The binder covered a mostly loop-built surface on a methylmalonyl-CoA mutase protein from Nitrososphaerota, possibly one domain of the full protein. Exposed hydrophobic side chains lay in the middle of this patch, with backbone groups and polar side chains around them.

Target sequence: MKQKAQTRNIKILVAKLGLDGHDRGALVLCRAFRDAGMEVIYSGLFATPERVAQIAEDEDVDAIAMSLLNGAHGTLFPRVVKALKKKKINDVLVVGGGVIPEIDHKDLIKAGVDHVFGPGTPLPTIIDHINTGVAKLRKI

Starting 68-residue minibinder: SPYNVPRIRRFLEEQRALVQAALRAGRPFAIPGMSKESLFDFLDEAEANVPALRDLARELKAILRRVR

Folding the sequences together gives this model.
């Protein structure tokens, strides 16, 4: 991988949205992001869009990775984007993953999610997208 | 099952305790990090999709409607 020069470590919020109560996937992401050199903040289970935006503001994060298993992404992910805009947070990379059918990806991108990862995307690919996306945002 | 029912039950019971306390005290809804609308959304999802939690979800929605 050629993306090795960062001006500072990426601070990322791993957000577990929705009611499903399953945290293993989010915790695996947290570990992978830490192993890649990121500073990781985890929202905990049952995070709401307003909670996610508040943590992102309080911690001044570079990125948010949203995780959801139960199909509510079409509602919840756009609400996170709206909550960030309400707080005038424009410099945070917002990505989503989980069980998200490809047919839904376009609507999420239209709603302001920067990228959506399908099921089975390798962790290194996710990390590369986050590194690249944050680097682009830092260039203004 | 895509739902971890024991964890969801515990979460909803904790929210029920907070909502009941607010109602008894005559105080408005005030759970940190949780809007009233977001709690209704959770309860609607539980009622629709988690049969074991249907009665709890209905009960909590009824209580939540009484809180300012």
């Amino acid at each position: 991988m050629k993306q090795k020069a960062q001006t500072r470590n990426i601070k990322i919020l791993v957000a577990k949205l929705g009611l499903d109560g399953h945290d293993r996937g989010a915790l695996v992401l947290c570990r992978a992001f830490r192993d890649a050199g990121m500073e990781v903040i985890y929202s905990g289970l049952f995070a709401t869009p307003e909670r996610v935006a508040q943590i992102a503001e309080d911690e001044d994060v570079d990125a948010i990775a949203m995780s959801l298993l139960n199909g509510a992404h079409g509602t919840l992910f756009p609400r996170v984007v709206k909550a960030l805009k309400k707080k005038k947070i424009n410099d945070v990379l917002v990505v989503g993953g989980g069980v998200i059918p490809e047919i839904d990806h376009k609507d999420l991108i239209k709603a302001g999610v920067d990228h959506v990862f399908g099921p089975g995307t390798p962790l290194p690919t996710i990390i590369d997208h986050i590194n690249t996306g944050v680097a682009k945002l830092r260039k203004i | 099952s895509p739902y971890n029912v024991p964890r969801i039950r515990r979460f909803l019971e904790e929210q029920r305790a907070l909502v009941q306390a607010a109602l008894r005290a005559g105080r408005p809804f005030a759970i940190p990090g949780m809007s009233k609308e977001s709690l209704f959304d959770f309860l609607d999802e539980a009622e629709a999709n988690v049969p074991a939690l249907r009665d709890l979800a209905r009960e909590l929605k009824a209580i939540l409607r009484r809180v300012r």

The binder's N-terminal loop and first helix faced the target's G18 to D23 stretch, along with L45 and F46. A later binder loop and the second helix reached across to target T48, E50, N70 and R79. Every structure and every gain or loss described here was computed, and none was measured. Mutations always refer to the binder, and the starting design was the initial running best.

## Candidate 1: N4Q+R7K

Introducing N4Q+R7K sharply decreased predicted affinity. Binder N4 had hydrogen-bonded with target D20, G21 and H22, while R7 bonded to the G21 backbone, formed a salt bridge with D23 and rested against L45. The variant could not be placed reliably. Glutamine is longer than asparagine and lysine lacks arginine's branched array of donors, so either may have upset this network.

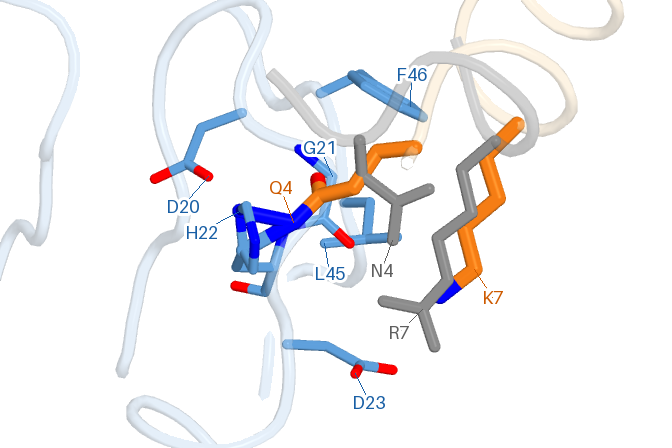
N4Q+R7K near target D20, G21, H22 and D23, with old side chains gray, new ones orange and target residues blue. Each close-up shows one of several predicted models, with close polar atoms joined by dashes; only those that persist from model to model count as bonds in the text.

## Candidate 2: I8M+G33E

Set against the running best, I8M+G33E was far inferior in modelled binding. Binder I8 had touched target L19, D20 and F46, and the G33 backbone had hydrogen-bonded to target T48. No dependable binding mode emerged. Methionine's longer reach or a side chain replacing glycine could each have caused crowding.

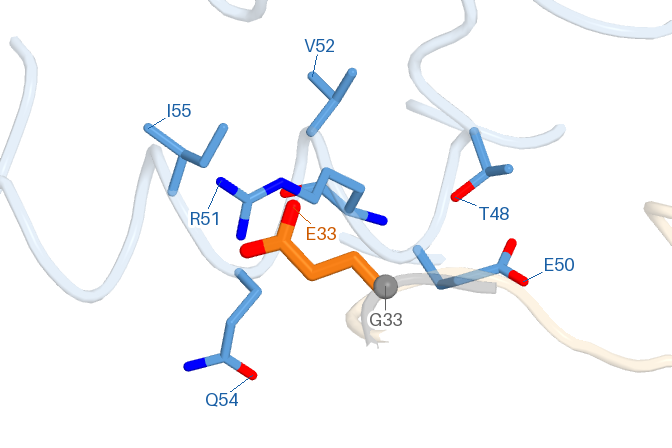
G33E overlaid on the earlier design's pose, near target T48, E50 and R51.

## Candidate 3: R7F+S38A

With R7F+S38A, expected affinity fell steeply, and the binder's position became uncertain. Phenylalanine could not reproduce arginine's bonds to target G21 and D23. Alanine lacked the hydroxyl with which binder S38, lying against target T48, had bonded to E50. Polar anchors were thus removed on opposite sides of the site, and their effects could not be separated.

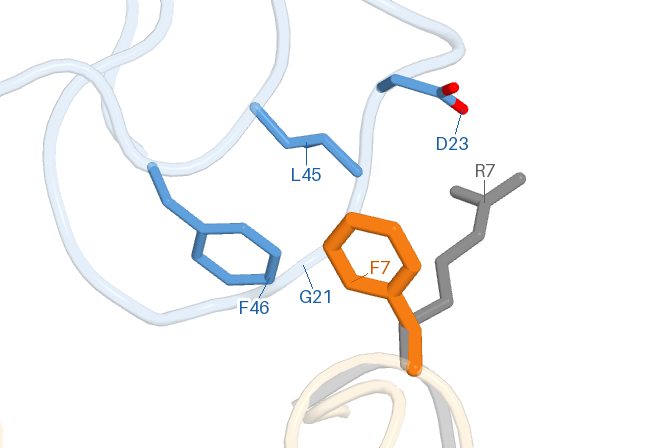
R7F overlaid on the earlier design's pose, near target G21, D23, L45 and F46.

## Candidate 4: N4S+F42Y

The binder bearing N4S+F42Y was predicted to stick far worse than the running best. Binder S4 still touched target G21 but lost asparagine's hydrogen bonds. Binder F42 had nestled among target G18, L19, F46 and T48, whereas tyrosine gave up the F46 packing and bonded to the backbone of G18, F46 and A47.

Elsewhere, binder R7 gained contact with target F46, Y3 left target D20, and S35 lost its backbone bond to target E50. The new hydrogen bonds apparently did not make up for the losses.

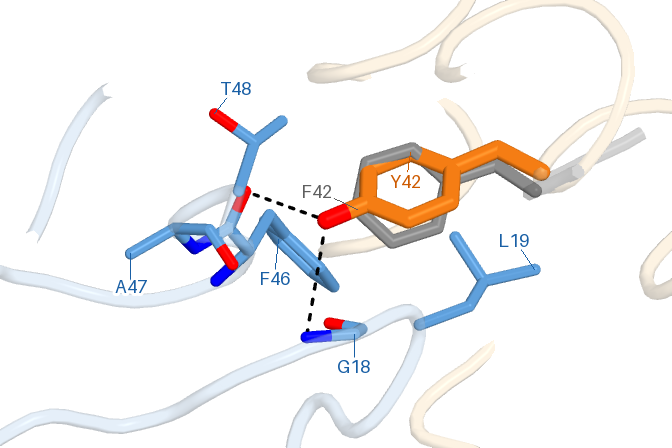
F42Y among target G18, L19, F46, A47 and T48.

## Candidate 5: F11L

Introducing F11L greatly lowered computed affinity. Binder F11 had covered target L19 and F46, and with leucine there the complex had no trustworthy arrangement. As a lone mutation, it suggested that hydrophobicity was not enough here and that the ring's breadth or shape mattered.

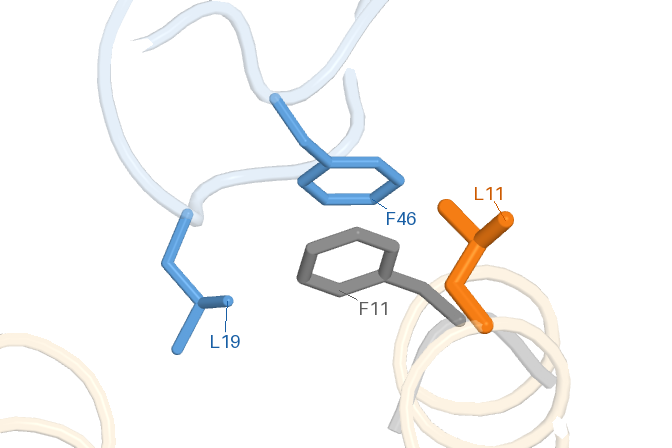
F11L overlaid on the earlier design's pose, beside target L19 and F46.

## Candidate 6: E45D+A46K

Predicted binding of E45D+A46K was far inferior to that of the running best. Binder E45 had lain along target L19 and hydrogen-bonded to N70, while binder A46 only grazed L19. The variant found no convincing placement. Aspartate may have been too short to reach, or lysine may have brought unwelcome bulk and charge near the target's leucine.

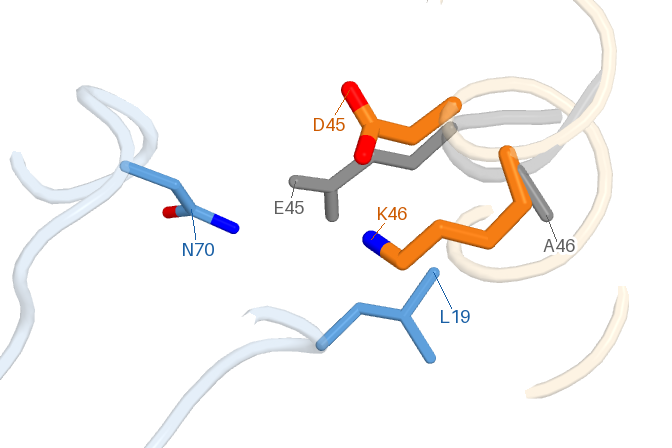
E45D+A46K overlaid on the earlier design's pose, near target L19 and N70.

## Candidate 7: S38Y

As a result of S38Y, modelled affinity dropped heavily. The binder's serine had fitted against target T48 while bonding to E50, and the tyrosine variant could not be docked with any certainty. Tyrosine also has a hydroxyl, but at the end of a large ring, which probably suited neither the space nor the bonding distance.

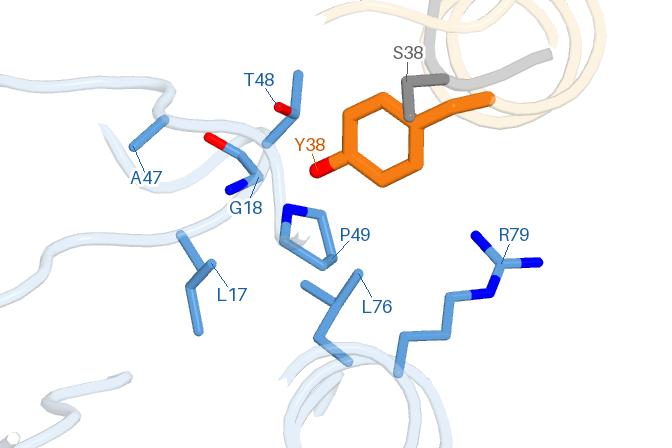
S38Y near target G18, A47, T48, P49 and R79.

## Candidate 8: N4D+F11I

The N4D+F11I binder was expected to hold the target much less well than the running best, and its orientation was unresolved. Aspartate kept asparagine's shape but lost its donor group and put negative charge near target D20 and D23. Isoleucine removed the ring that had covered target L19 and F46. Given F11L, that loss might have sufficed by itself.

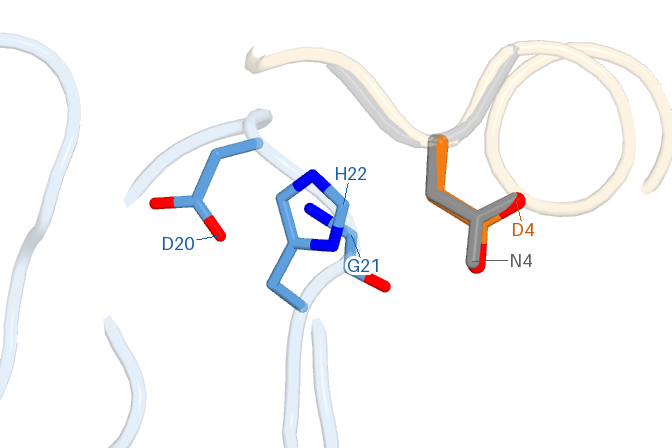
N4D overlaid on the earlier design's pose, near target D20, G21 and H22.

## Candidate 9: I8W

Introducing I8W strongly decreased predicted affinity. Isoleucine's contacts with target L19, D20 and F46 gave way to a complex with no well-defined geometry. A hydrophobic patch can look like an invitation to add a large ring, but tryptophan probably needed more room than this position offered.

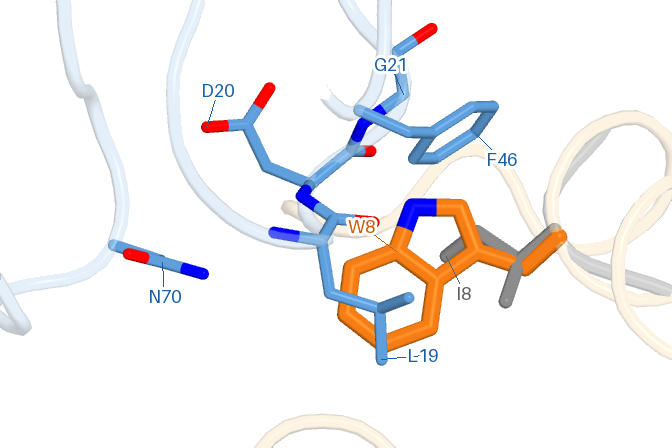
I8W overlaid on the earlier design's pose, near target L19, D20 and F46.

## Candidate 10: F11Y+F42Y

Against the running best, F11Y+F42Y proved far inferior in computed binding. Both binder rings kept their target neighbors, and Y42 added hydrogen bonds to the backbone of target F46 and A47. The contacts therefore did not explain the drop. The cost of burying hydroxyls was one possibility, although neither tyrosine was tested alone.

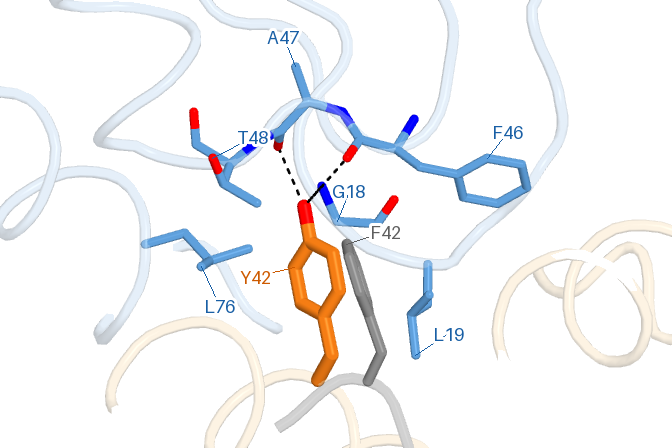
F42Y beside target G18, L19, F46, A47 and T48.

## Candidate 11: E45Q

With E45Q, predicted affinity declined sharply, leaving no reliable model of the complex. Glutamine could in principle have spanned target L19 and bonded to N70 as glutamate had. Together with the earlier aspartate variant, this hinted that the position needed both glutamate's length and its carboxylate.

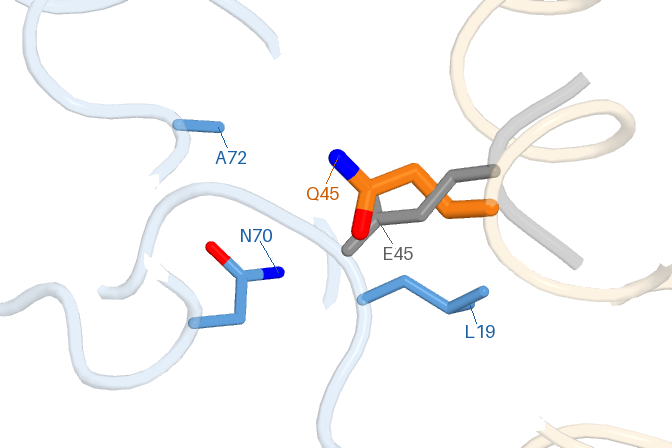
E45Q near target L19, N70 and A72.

## Candidate 12: Y3L+S35N

The binder carrying Y3L+S35N stuck far worse than the running best in the prediction. Binder Y3 had leaned on target D20 and N70, and S35 had held target E50 through both backbone and side chain. Where the variant sat was unclear. Losing the broad ring or displacing serine's short-range donor could each have been responsible.

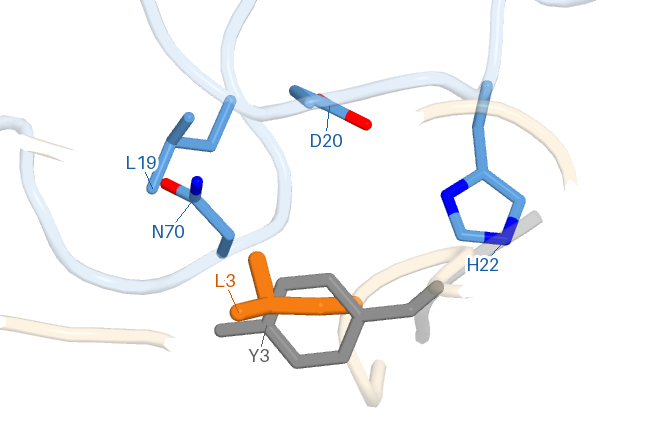
Y3L near target L19, D20, H22 and N70.

## Candidate 13: M34I

Introducing M34I cut expected affinity severely. Binder M34 had rested on target T48, between the hydrogen-bonding binder residues G33 and S35, and the variant yielded no credible docking. Isoleucine branches close to the backbone, so it may have distorted this loop or missed a contact that flexible methionine could reach.

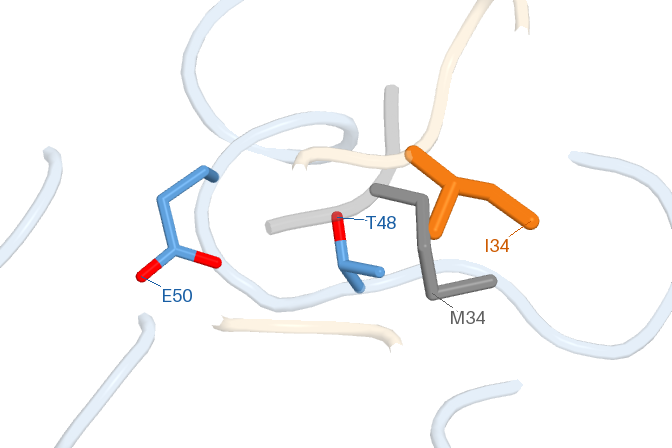
M34I near target T48 and E50.

## Candidate 14: R7A+E13D

The R7A+E13D variant was far inferior to the running best in predicted binding. Binder A7 touched target F46, but arginine's links to G21, D23 and L45 were gone. Binder position 13 made no persistent target contact with either side chain. Losing arginine was the likelier cause, although aspartate could also have weakened the first helix.

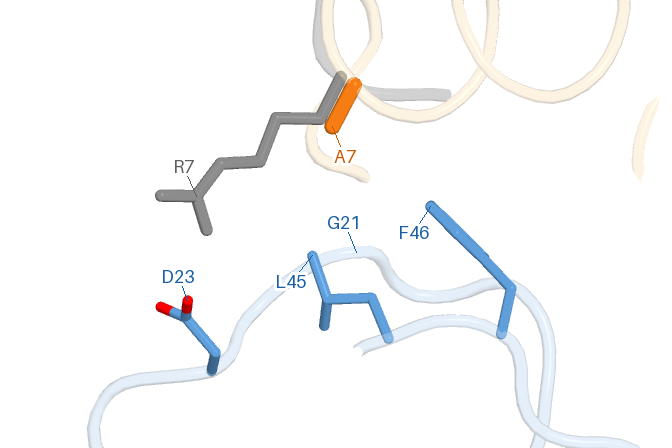
R7A near target G21, D23, L45 and F46.

## Candidate 15: G33W+D41Q

As a result of G33W+D41Q, computed affinity fell a long way, and no placement was convincing. Tryptophan added bulk where the binder's glycine backbone had bonded to target T48. Neutral glutamine could not replace the salt bridge from binder D41 to target R79. Either change could have been costly.

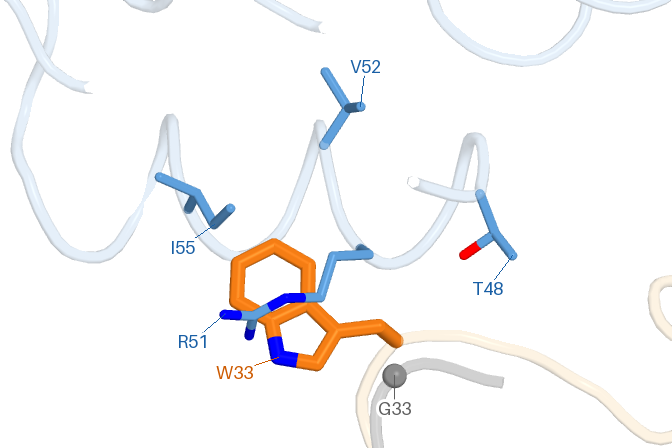
G33W overlaid on the earlier design's pose, near target T48, R51, V52 and I55.

## Candidate 16: S1Q+P2T

The binder bearing S1Q+P2T was predicted to stick better than the running best, and both mutations were carried forward. Binder S1 had brushed target H22, whereas Q1 made no lasting contact, and T2 kept proline's backbone bond to H22. Farther away, binder E37 gained a salt bridge with target R79. A subtle shift in seating might have helped, but the local contacts gave no clear explanation, and neither mutation could be credited alone.

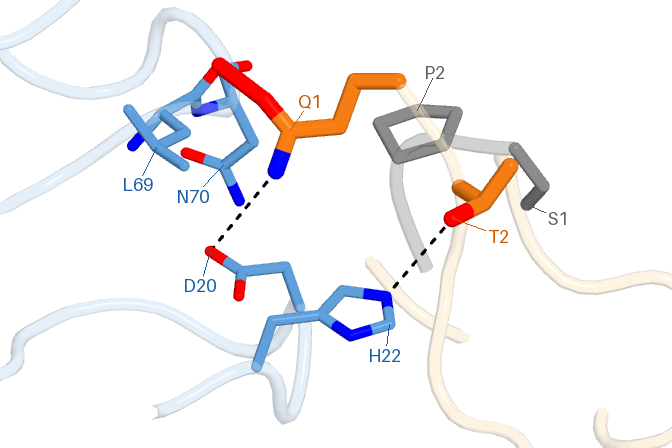
S1Q+P2T near target D20, H22, L69 and N70.

## Candidate 17: R7E+I8F

Introducing R7E+I8F into the new running best greatly decreased predicted affinity and left the binding mode in doubt. Glutamate put negative charge where arginine had paired with target D23 and bonded to G21. Phenylalanine enlarged the side chain facing target L19 and F46. Repulsion and crowding were both plausible.

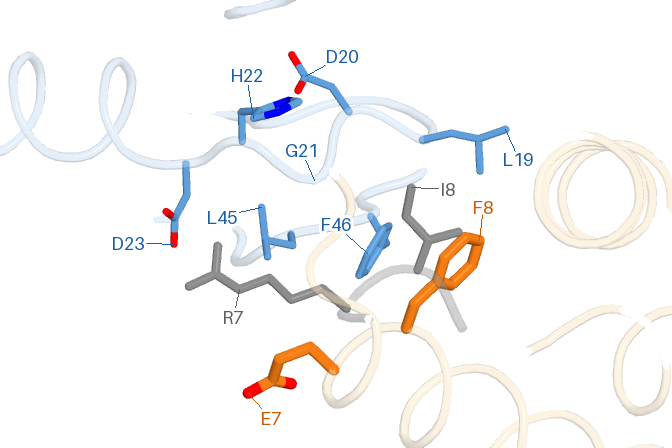
R7E+I8F near target L19, G21, D23, L45 and F46.

## Candidate 18: I8A

Set against the running best, I8A was superior in modelled binding, and it was kept. Alanine retained contact with target L19 while giving up F46. Binder L12 now reached L19 too, and contacts seen in the starting design returned: binder Y3 against target N70, and the N4 backbone bond to target H22. A smaller side chain probably let its neighbors settle more closely, consistent with the poor results of variants carrying methionine, tryptophan or phenylalanine here.

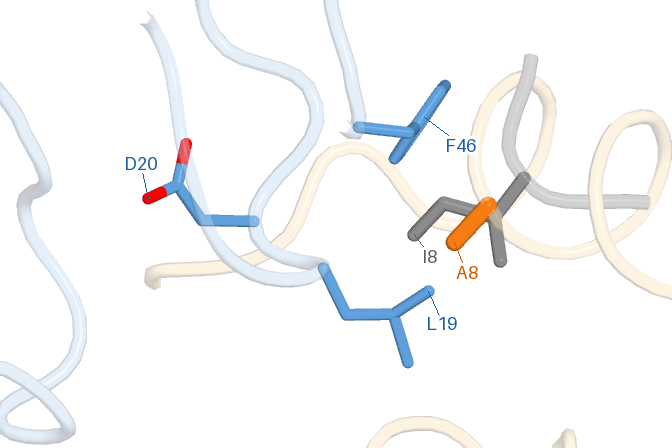
I8A beside target L19, D20 and F46.

## What the predictions favored

The best design overall carried S1Q+P2T+I8A, with a confidently modelled interface and better predicted binding than the start.

Final sequence: QTYNVPRARRFLEEQRALVQAALRAGRPFAIPGMSKESLFDFLDEAEANVPALRDLARELKAILRRVR

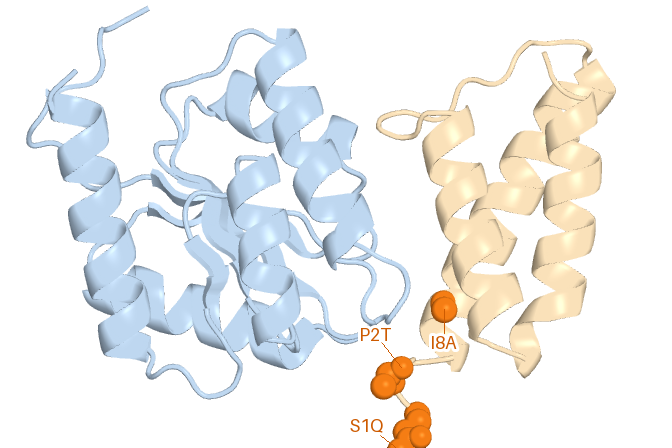
The final complex, with the target pale blue, the binder pale orange and side chains that differ from the start as orange spheres.

The predictions favored covering target L19 and F46 with phenylalanines at binder positions 11 and 42, alongside a small alanine at 8 and with L12 joining in on L19. Around that center, the preferred design used binder N4 and R7 to engage the target's D20 to D23 stretch, and Y3 and E45 to meet target L19 and N70. Binder G33, flexible M34 and the small hydroxyl side chains of S35 and S38 fitted target T48 and E50, while acidic D41 paired with target R79.

Single mutations argued most directly against bulk at binder positions 8 and 38, leucine at 11, isoleucine at 34 and loss of the carboxylate at 45. Support for keeping Y3, N4, R7, G33, S35, D41 and F42 was less direct, because they changed only in pairs. Overall, the predictions favored preserving the polar anchors and leaving room beside target L19, and they disfavored added bulk or hydroxyls at the hydrophobic center.